The target is spermidine acetyltransferase from the Bacteroidota/Chlorobiota group.

Target sequence: MKIELKEVTADNLGKISKLKVKESQQDFVAPNAYSVAQSKFYPTWICLAAYAGEEPVGFTMYGIDDADKTVWIIRMMIDGNHQGKGYGRQILTLAVEHIKNSHNCNEVFLSFVPGNDTAKRLYESFGFKDTGRVEEGEIVYRLQL

Starting minibinder sequence: MDRLVGKLLRVLLTMVEGDIDVEVFKEVLRLIAKKFSKERVQELKEALEKRVDTETEYWKEVVKEFEKILSQ

Every structure and binding outcome here is a computed prediction, not a measurement.

Q: With the starting binder as the reference, what does the replacement Leu8Ala do to the predicted strength of the complex?

A: It weakens it. Leu8, in the binder's first helix, rests against target Ala37, Lys40 and Phe41. With alanine, no reliable binding pose emerges, probably because a methyl group cannot fill the same space.

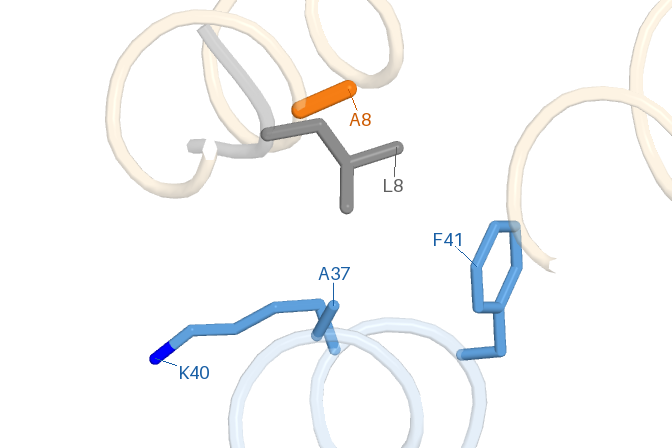
Leu8Ala overlaid on the reference pose, with the old side chain gray, the new one orange, and target Ala37, Lys40 and Phe41 blue. Dashes in these pictures mark polar contacts in a single prediction; only those that persist from model to model count as bonds in the text.

Q: Would Leu8Gln be worth keeping for binding?

A: No, predicted binding declines, and the pose is again uncertain. Glutamine is near leucine's size but polar, suggesting that this patch needs nonpolar surface as well as bulk.

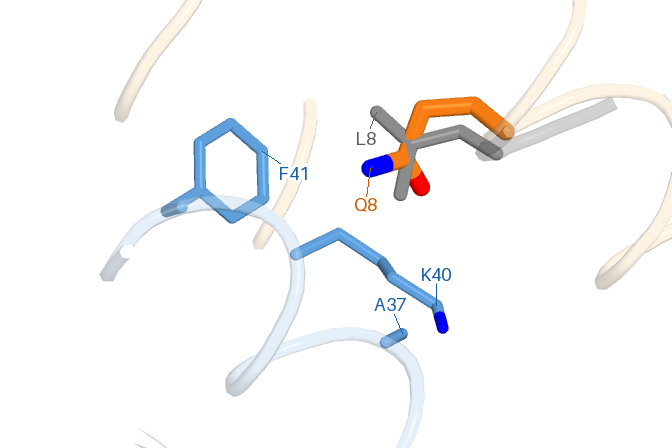
Leu8Gln overlaid on the reference pose, beside target Ala37, Lys40 and Phe41.

Q: Does Glu27Met/Thr56Ser undermine the reference's modelled hold on the target?

A: No, it builds on it greatly, and this variant becomes the reference. In the binder's second helix, Glu27 only grazes target Pro31 and Tyr34, whereas Met27 settles against both. A flexible, nonpolar chain plausibly suits those rings better than a charge. Binder loop residue 56 has no lasting target contact either way, so methionine is the likelier cause, though it is not tested alone.

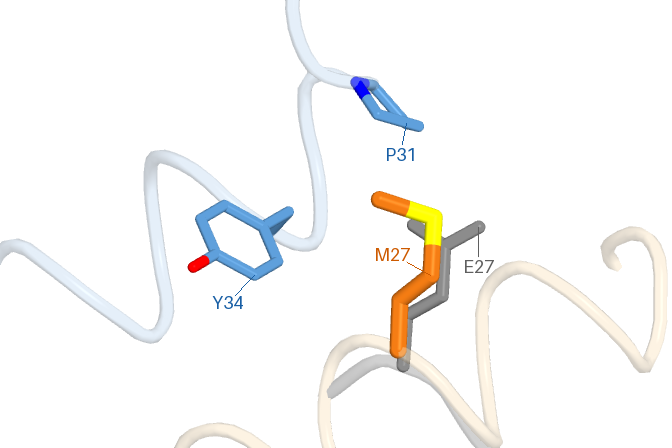
Glu27Met beside target Pro31 and Tyr34.

Q: What does Lys7Arg/Met27Tyr/Leu31Tyr do to the computed strength of the complex?

A: It weakens it sharply, and the binder docks differently. Its residue 7 leaves target Lys40 and just brushes Tyr42. Tyr27 keeps target Pro31 but trades Tyr34 for Lys20 and Gln26. Second-helix residue 31 abandons target Tyr34, Ala37 and Gln38 for Ala30 and Pro31. The new rings may not fit the original arrangement.

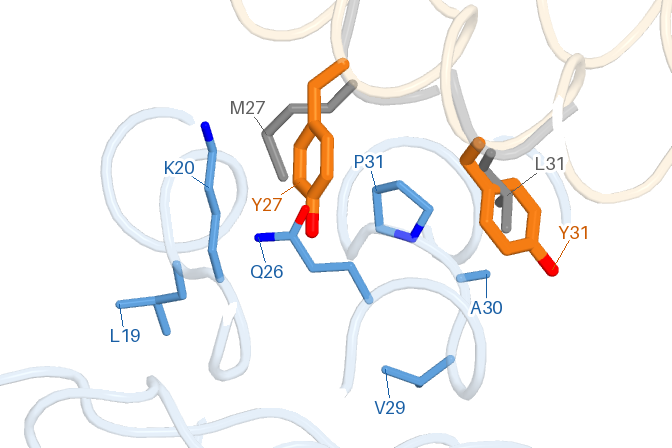
Leu31Tyr and Met27Tyr, with the old binder overlaid on the new pose, near target Lys20, Gln26, Ala30 and Pro31.

Q: If Leu31Asp were adopted, would binding be expected to benefit?

A: No, predicted binding falls steeply, leaving no dependable pose. The binder's leucine nestles among target Tyr34, Ala37 and Gln38, where a short, charged aspartate would probably lose both nonpolar contact and access to water.

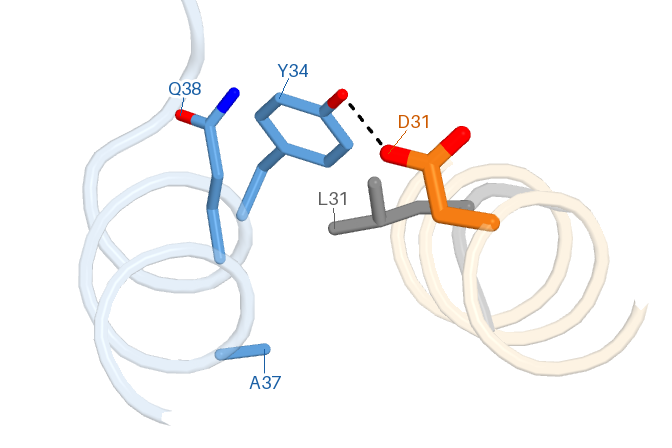
Leu31Asp beside target Tyr34, Ala37 and Gln38.

Q: Does Leu4Ser/Thr14Glu/Leu31Met undercut the reference's predicted binding?

A: Yes, severely, and the binder cannot be placed with confidence. In its first helix, Leu4 lies against target Lys40 and Phe41, and Thr14 against Leu13. Serine and glutamate make these spots more polar, while methionine reshapes the Leu31 contact. Any of the three could be responsible.

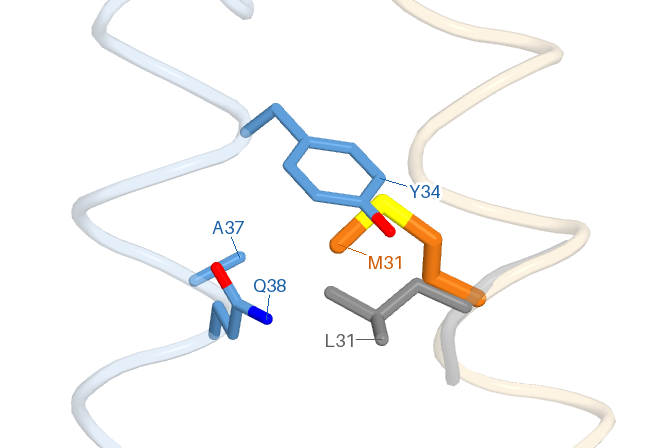
Leu31Met overlaid on the reference pose, beside target Tyr34, Ala37 and Gln38.

Q: What does Gly18Glu do to the modelled strength of the complex?

A: It strengthens it, and the variant becomes the reference. Gly18, in the binder's first helix, hardly reaches target Lys18. Glutamate lies against target Gly14 and Lys18 and forms a salt bridge with the lysine. The added contact and complementary charge probably explain the gain.

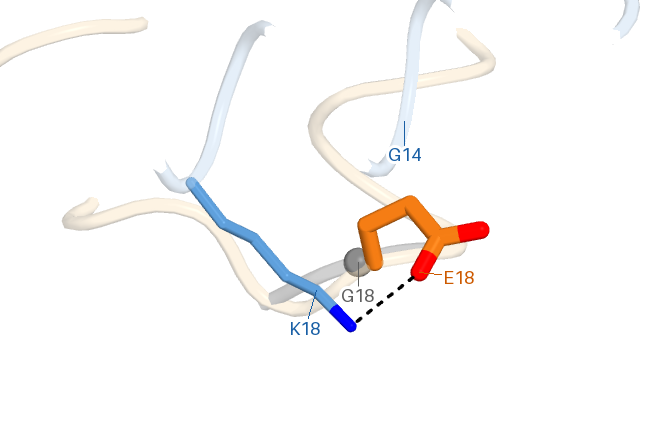
Gly18Glu beside target Gly14 and Lys18.

Q: Would Ile20Leu/Lys35Leu/Phe36Tyr be worth adopting?

A: No, predicted binding drops heavily. Binder loop residue 20 still meets target Ser17 and Lys18, residues 35 and 36 still meet Phe41, and binder Val28 gains Ala37. However, leucine cannot make the hydrogen bond from second-helix Lys35 to target Tyr42. That may contribute, but the contacts do not readily explain so large a decline.

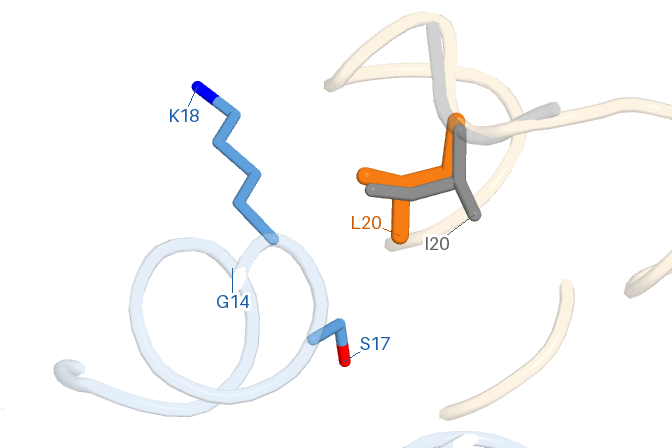
Ile20Leu beside target Gly14, Ser17 and Lys18.

Q: Does Val24Leu/Met27Tyr/Leu31Lys undermine what the reference does well?

A: Yes, predicted binding is far weaker, with no trustworthy pose. These second-helix positions normally cover target Pro31, Tyr34, Ala37 and Gln38. Larger side chains at binder positions 24 and 27 may crowd the proline, while lysine puts a charge in leucine's seat. Their effects cannot be separated.

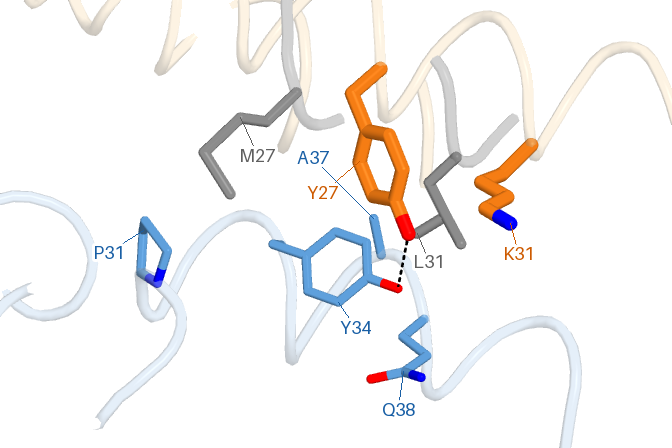
Leu31Lys and Met27Tyr near target Pro31, Tyr34, Ala37 and Gln38.

Q: What does Leu31Tyr alone do to the predicted strength of the complex?

A: It weakens it greatly, and no convincing pose remains. Since both aspartate and tyrosine do harm alone, the site at target Tyr34, Ala37 and Gln38 appears to favor a nonpolar side chain of about leucine's size.

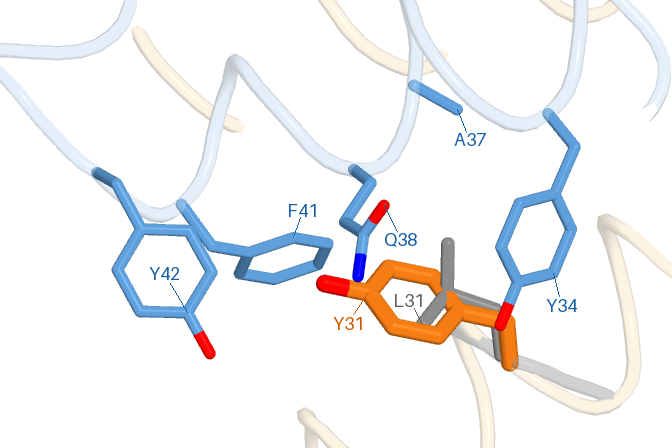
Leu31Tyr overlaid on the reference pose, near target Tyr34, Ala37, Gln38, Phe41 and Tyr42.

Q: If Val11Phe/Val28Ile were adopted, would it be worth keeping?

A: No, computed binding declines sharply. The binder's first-helix Val11 only skims target Leu13, Ala33, Val36, Ala37 and Lys40, while phenylalanine presses on all but the lysine. Second-helix Ile28 adds target Ala33 and Ala37 to valine's Tyr34 contact, and binder Leu31 gains Phe41. However, binder Lys7 loses target Lys40, and Leu8 loses Ala37. The extra bulk may be prying the first helix out of place.

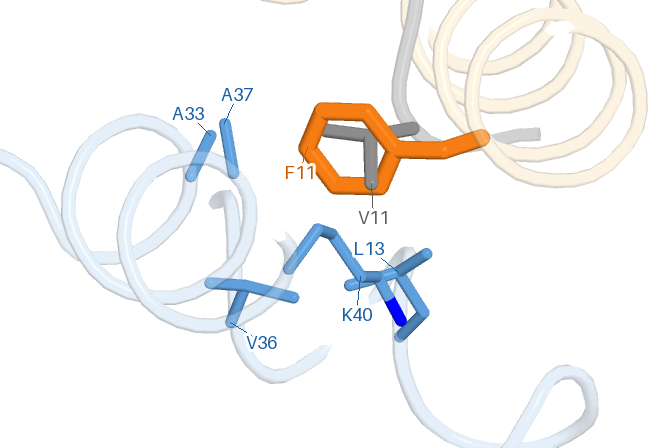
Val11Phe beside target Leu13, Ala33, Val36, Ala37 and Lys40.

Q: Does Leu4Val/Leu8Phe/Leu31Glu erode the reference's modelled grip?

A: Yes, drastically, leaving the pose unresolved. The binder's leucines normally cover target Tyr34, Ala37, Gln38, Lys40 and Phe41, and here one shrinks, one grows and one gains a charge. Glutamate may repeat aspartate's problem, but it is not isolated.

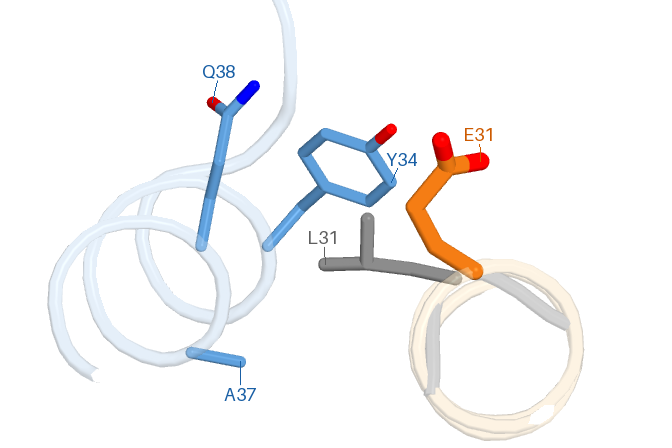
Leu31Glu overlaid on the reference pose, beside target Tyr34, Ala37 and Gln38.

Q: What does Leu4Lys/Ile32Arg do to the expected strength of the complex?

A: It weakens it greatly, and no pose is credible. The binder's Leu4 and second-helix Ile32 both touch target Phe41. Positive charges probably make a poor substitute for that nonpolar cover, particularly with target Lys40 next door.

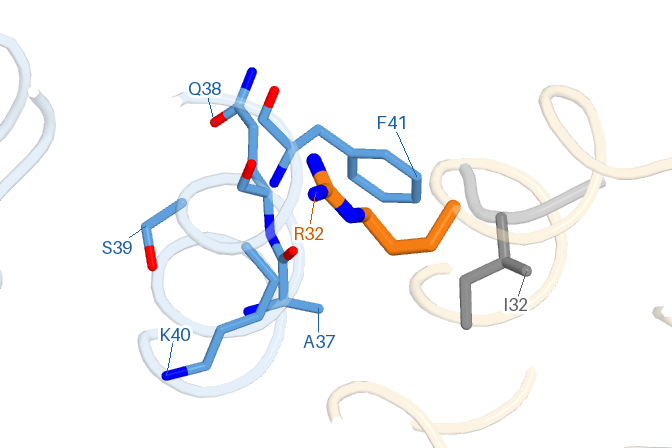
Ile32Arg overlaid on the reference pose, near target Ala37, Gln38, Lys40 and Phe41.

Q: Would Leu4Phe/Phe36Lys be worth keeping for binding?

A: No, predicted binding declines. Binder Phe4 retains target Lys40 and Phe41, and loop residue Lys36 retains Phe41. Binder Val28 even gains target Ala37, and Leu31 gains Phe41. The contacts leave the decline unexplained, though lysine may be a poorer partner for the target's ring than phenylalanine.

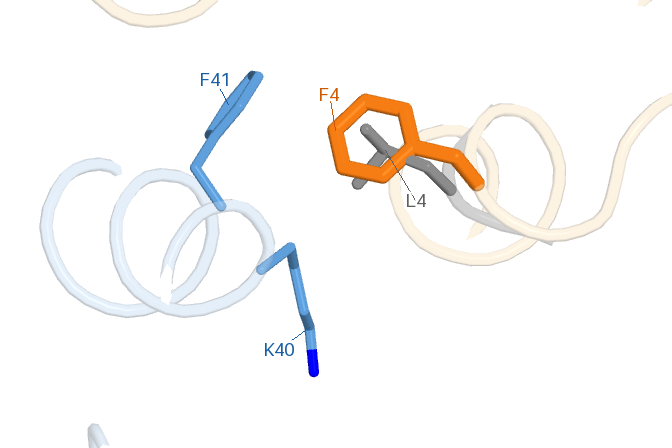
Leu4Phe beside target Lys40 and Phe41.

Q: Does Glu18Ser/Val24Leu/Lys35Met undermine the reference's predicted binding?

A: Yes, badly, and the binder's placement becomes uncertain. Serine cannot form the salt bridge to target Lys18, methionine cannot replace the hydrogen bond to Tyr42, and leucine adds bulk beside Pro31. Losing both polar links is a plausible cause, though neither is tested separately here.

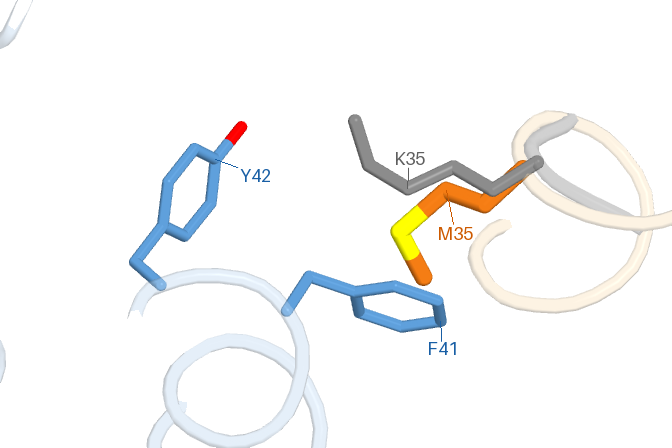
Lys35Met overlaid on the reference pose, beside target Phe41 and Tyr42.

Q: What does Gly6Lys/Lys7Gln/Val11Ile do to the computed strength of the complex?

A: It strengthens it, making this variant the reference. Binder Ile11 sits firmly against target Leu13, Val36, Ala37 and Lys40, which valine only skims, so one extra carbon may fill the gap without crowding. Gln7 keeps its contact with target Lys40 while removing a like charge. Residue 6 has no lasting target contact either way, though replacing glycine may steady the first helix. The credit belongs to the set.

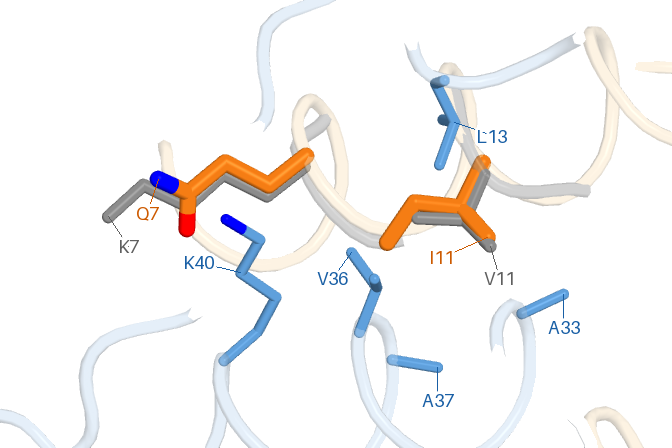
Val11Ile and Lys7Gln near target Leu13, Ala33, Val36, Ala37 and Lys40.

Q: If Ile11Met/Glu18Tyr/Ile20Ser were adopted, would binding be expected to benefit?

A: No, predicted binding falls a long way. Binder Met11 trades target Lys40 for Ala33, and Gln7 also loses Lys40. Tyr18 still touches target Gly14 and Lys18, but a backbone hydrogen bond replaces the salt bridge. The small Ser20 scarcely reaches target Ser17 and Lys18. These losses probably add up.

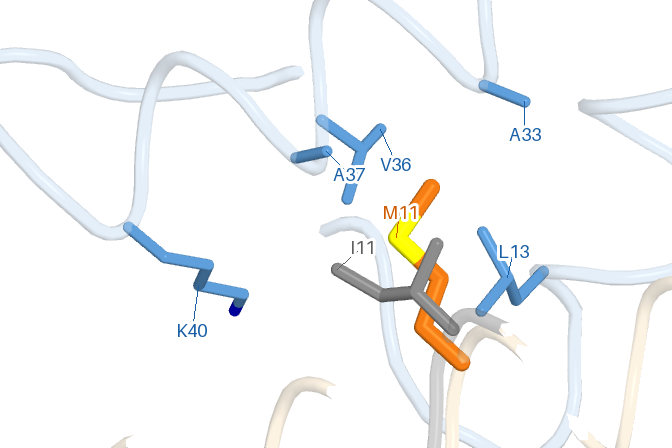
Ile11Met beside target Leu13, Ala33, Val36, Ala37 and Lys40.

The best design carries Gly6Lys/Lys7Gln/Val11Ile/Gly18Glu/Glu27Met/Thr56Ser. It has a confidently modelled interface and is predicted to bind far better than the starting binder.

Final sequence: MDRLVKQLLRILLTMVEEDIDVEVFKMVLRLIAKKFSKERVQELKEALEKRVDTESEYWKEVVKEFEKILSQ

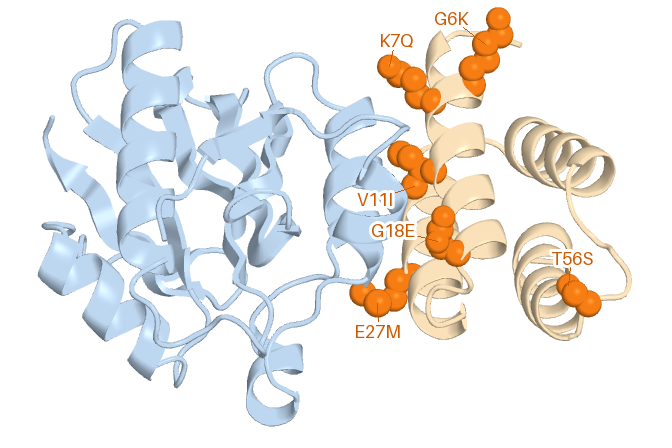
The whole final complex, with the target pale blue, the binder pale orange and side chains that differ from the start as orange spheres.

Q: What does this target want from a binder?

A: The predictions favor closely fitted nonpolar side chains along the target's helix from Ala33 to Phe41. The clearest cases are binder Leu8, against target Ala37, Lys40 and Phe41, and binder Leu31, against target Tyr34, Ala37 and Gln38. With evidence only from combined replacements, they also favor Leu4, Ile32 and Phe36 around target Phe41, Ile11 by target Leu13 and Val36, and Met27 over target Pro31 and Tyr34.

Polar groups appear to help where they have a partner. Binder Glu18 pairs with target Lys18 and improves predicted binding by itself. Less certain are the benefits of binder Lys35 bonding to target Tyr42, neutral Gln7 beside target Lys40, and Ile20 covering target Ser17 and Lys18.

The predictions argue against a small or polar residue at binder position 8 and a charge or large ring at 31. More tentatively, they discourage positive charges around target Phe41 and aromatic rings at binder positions 11 and 27. Added contacts alone do not ensure better predicted binding.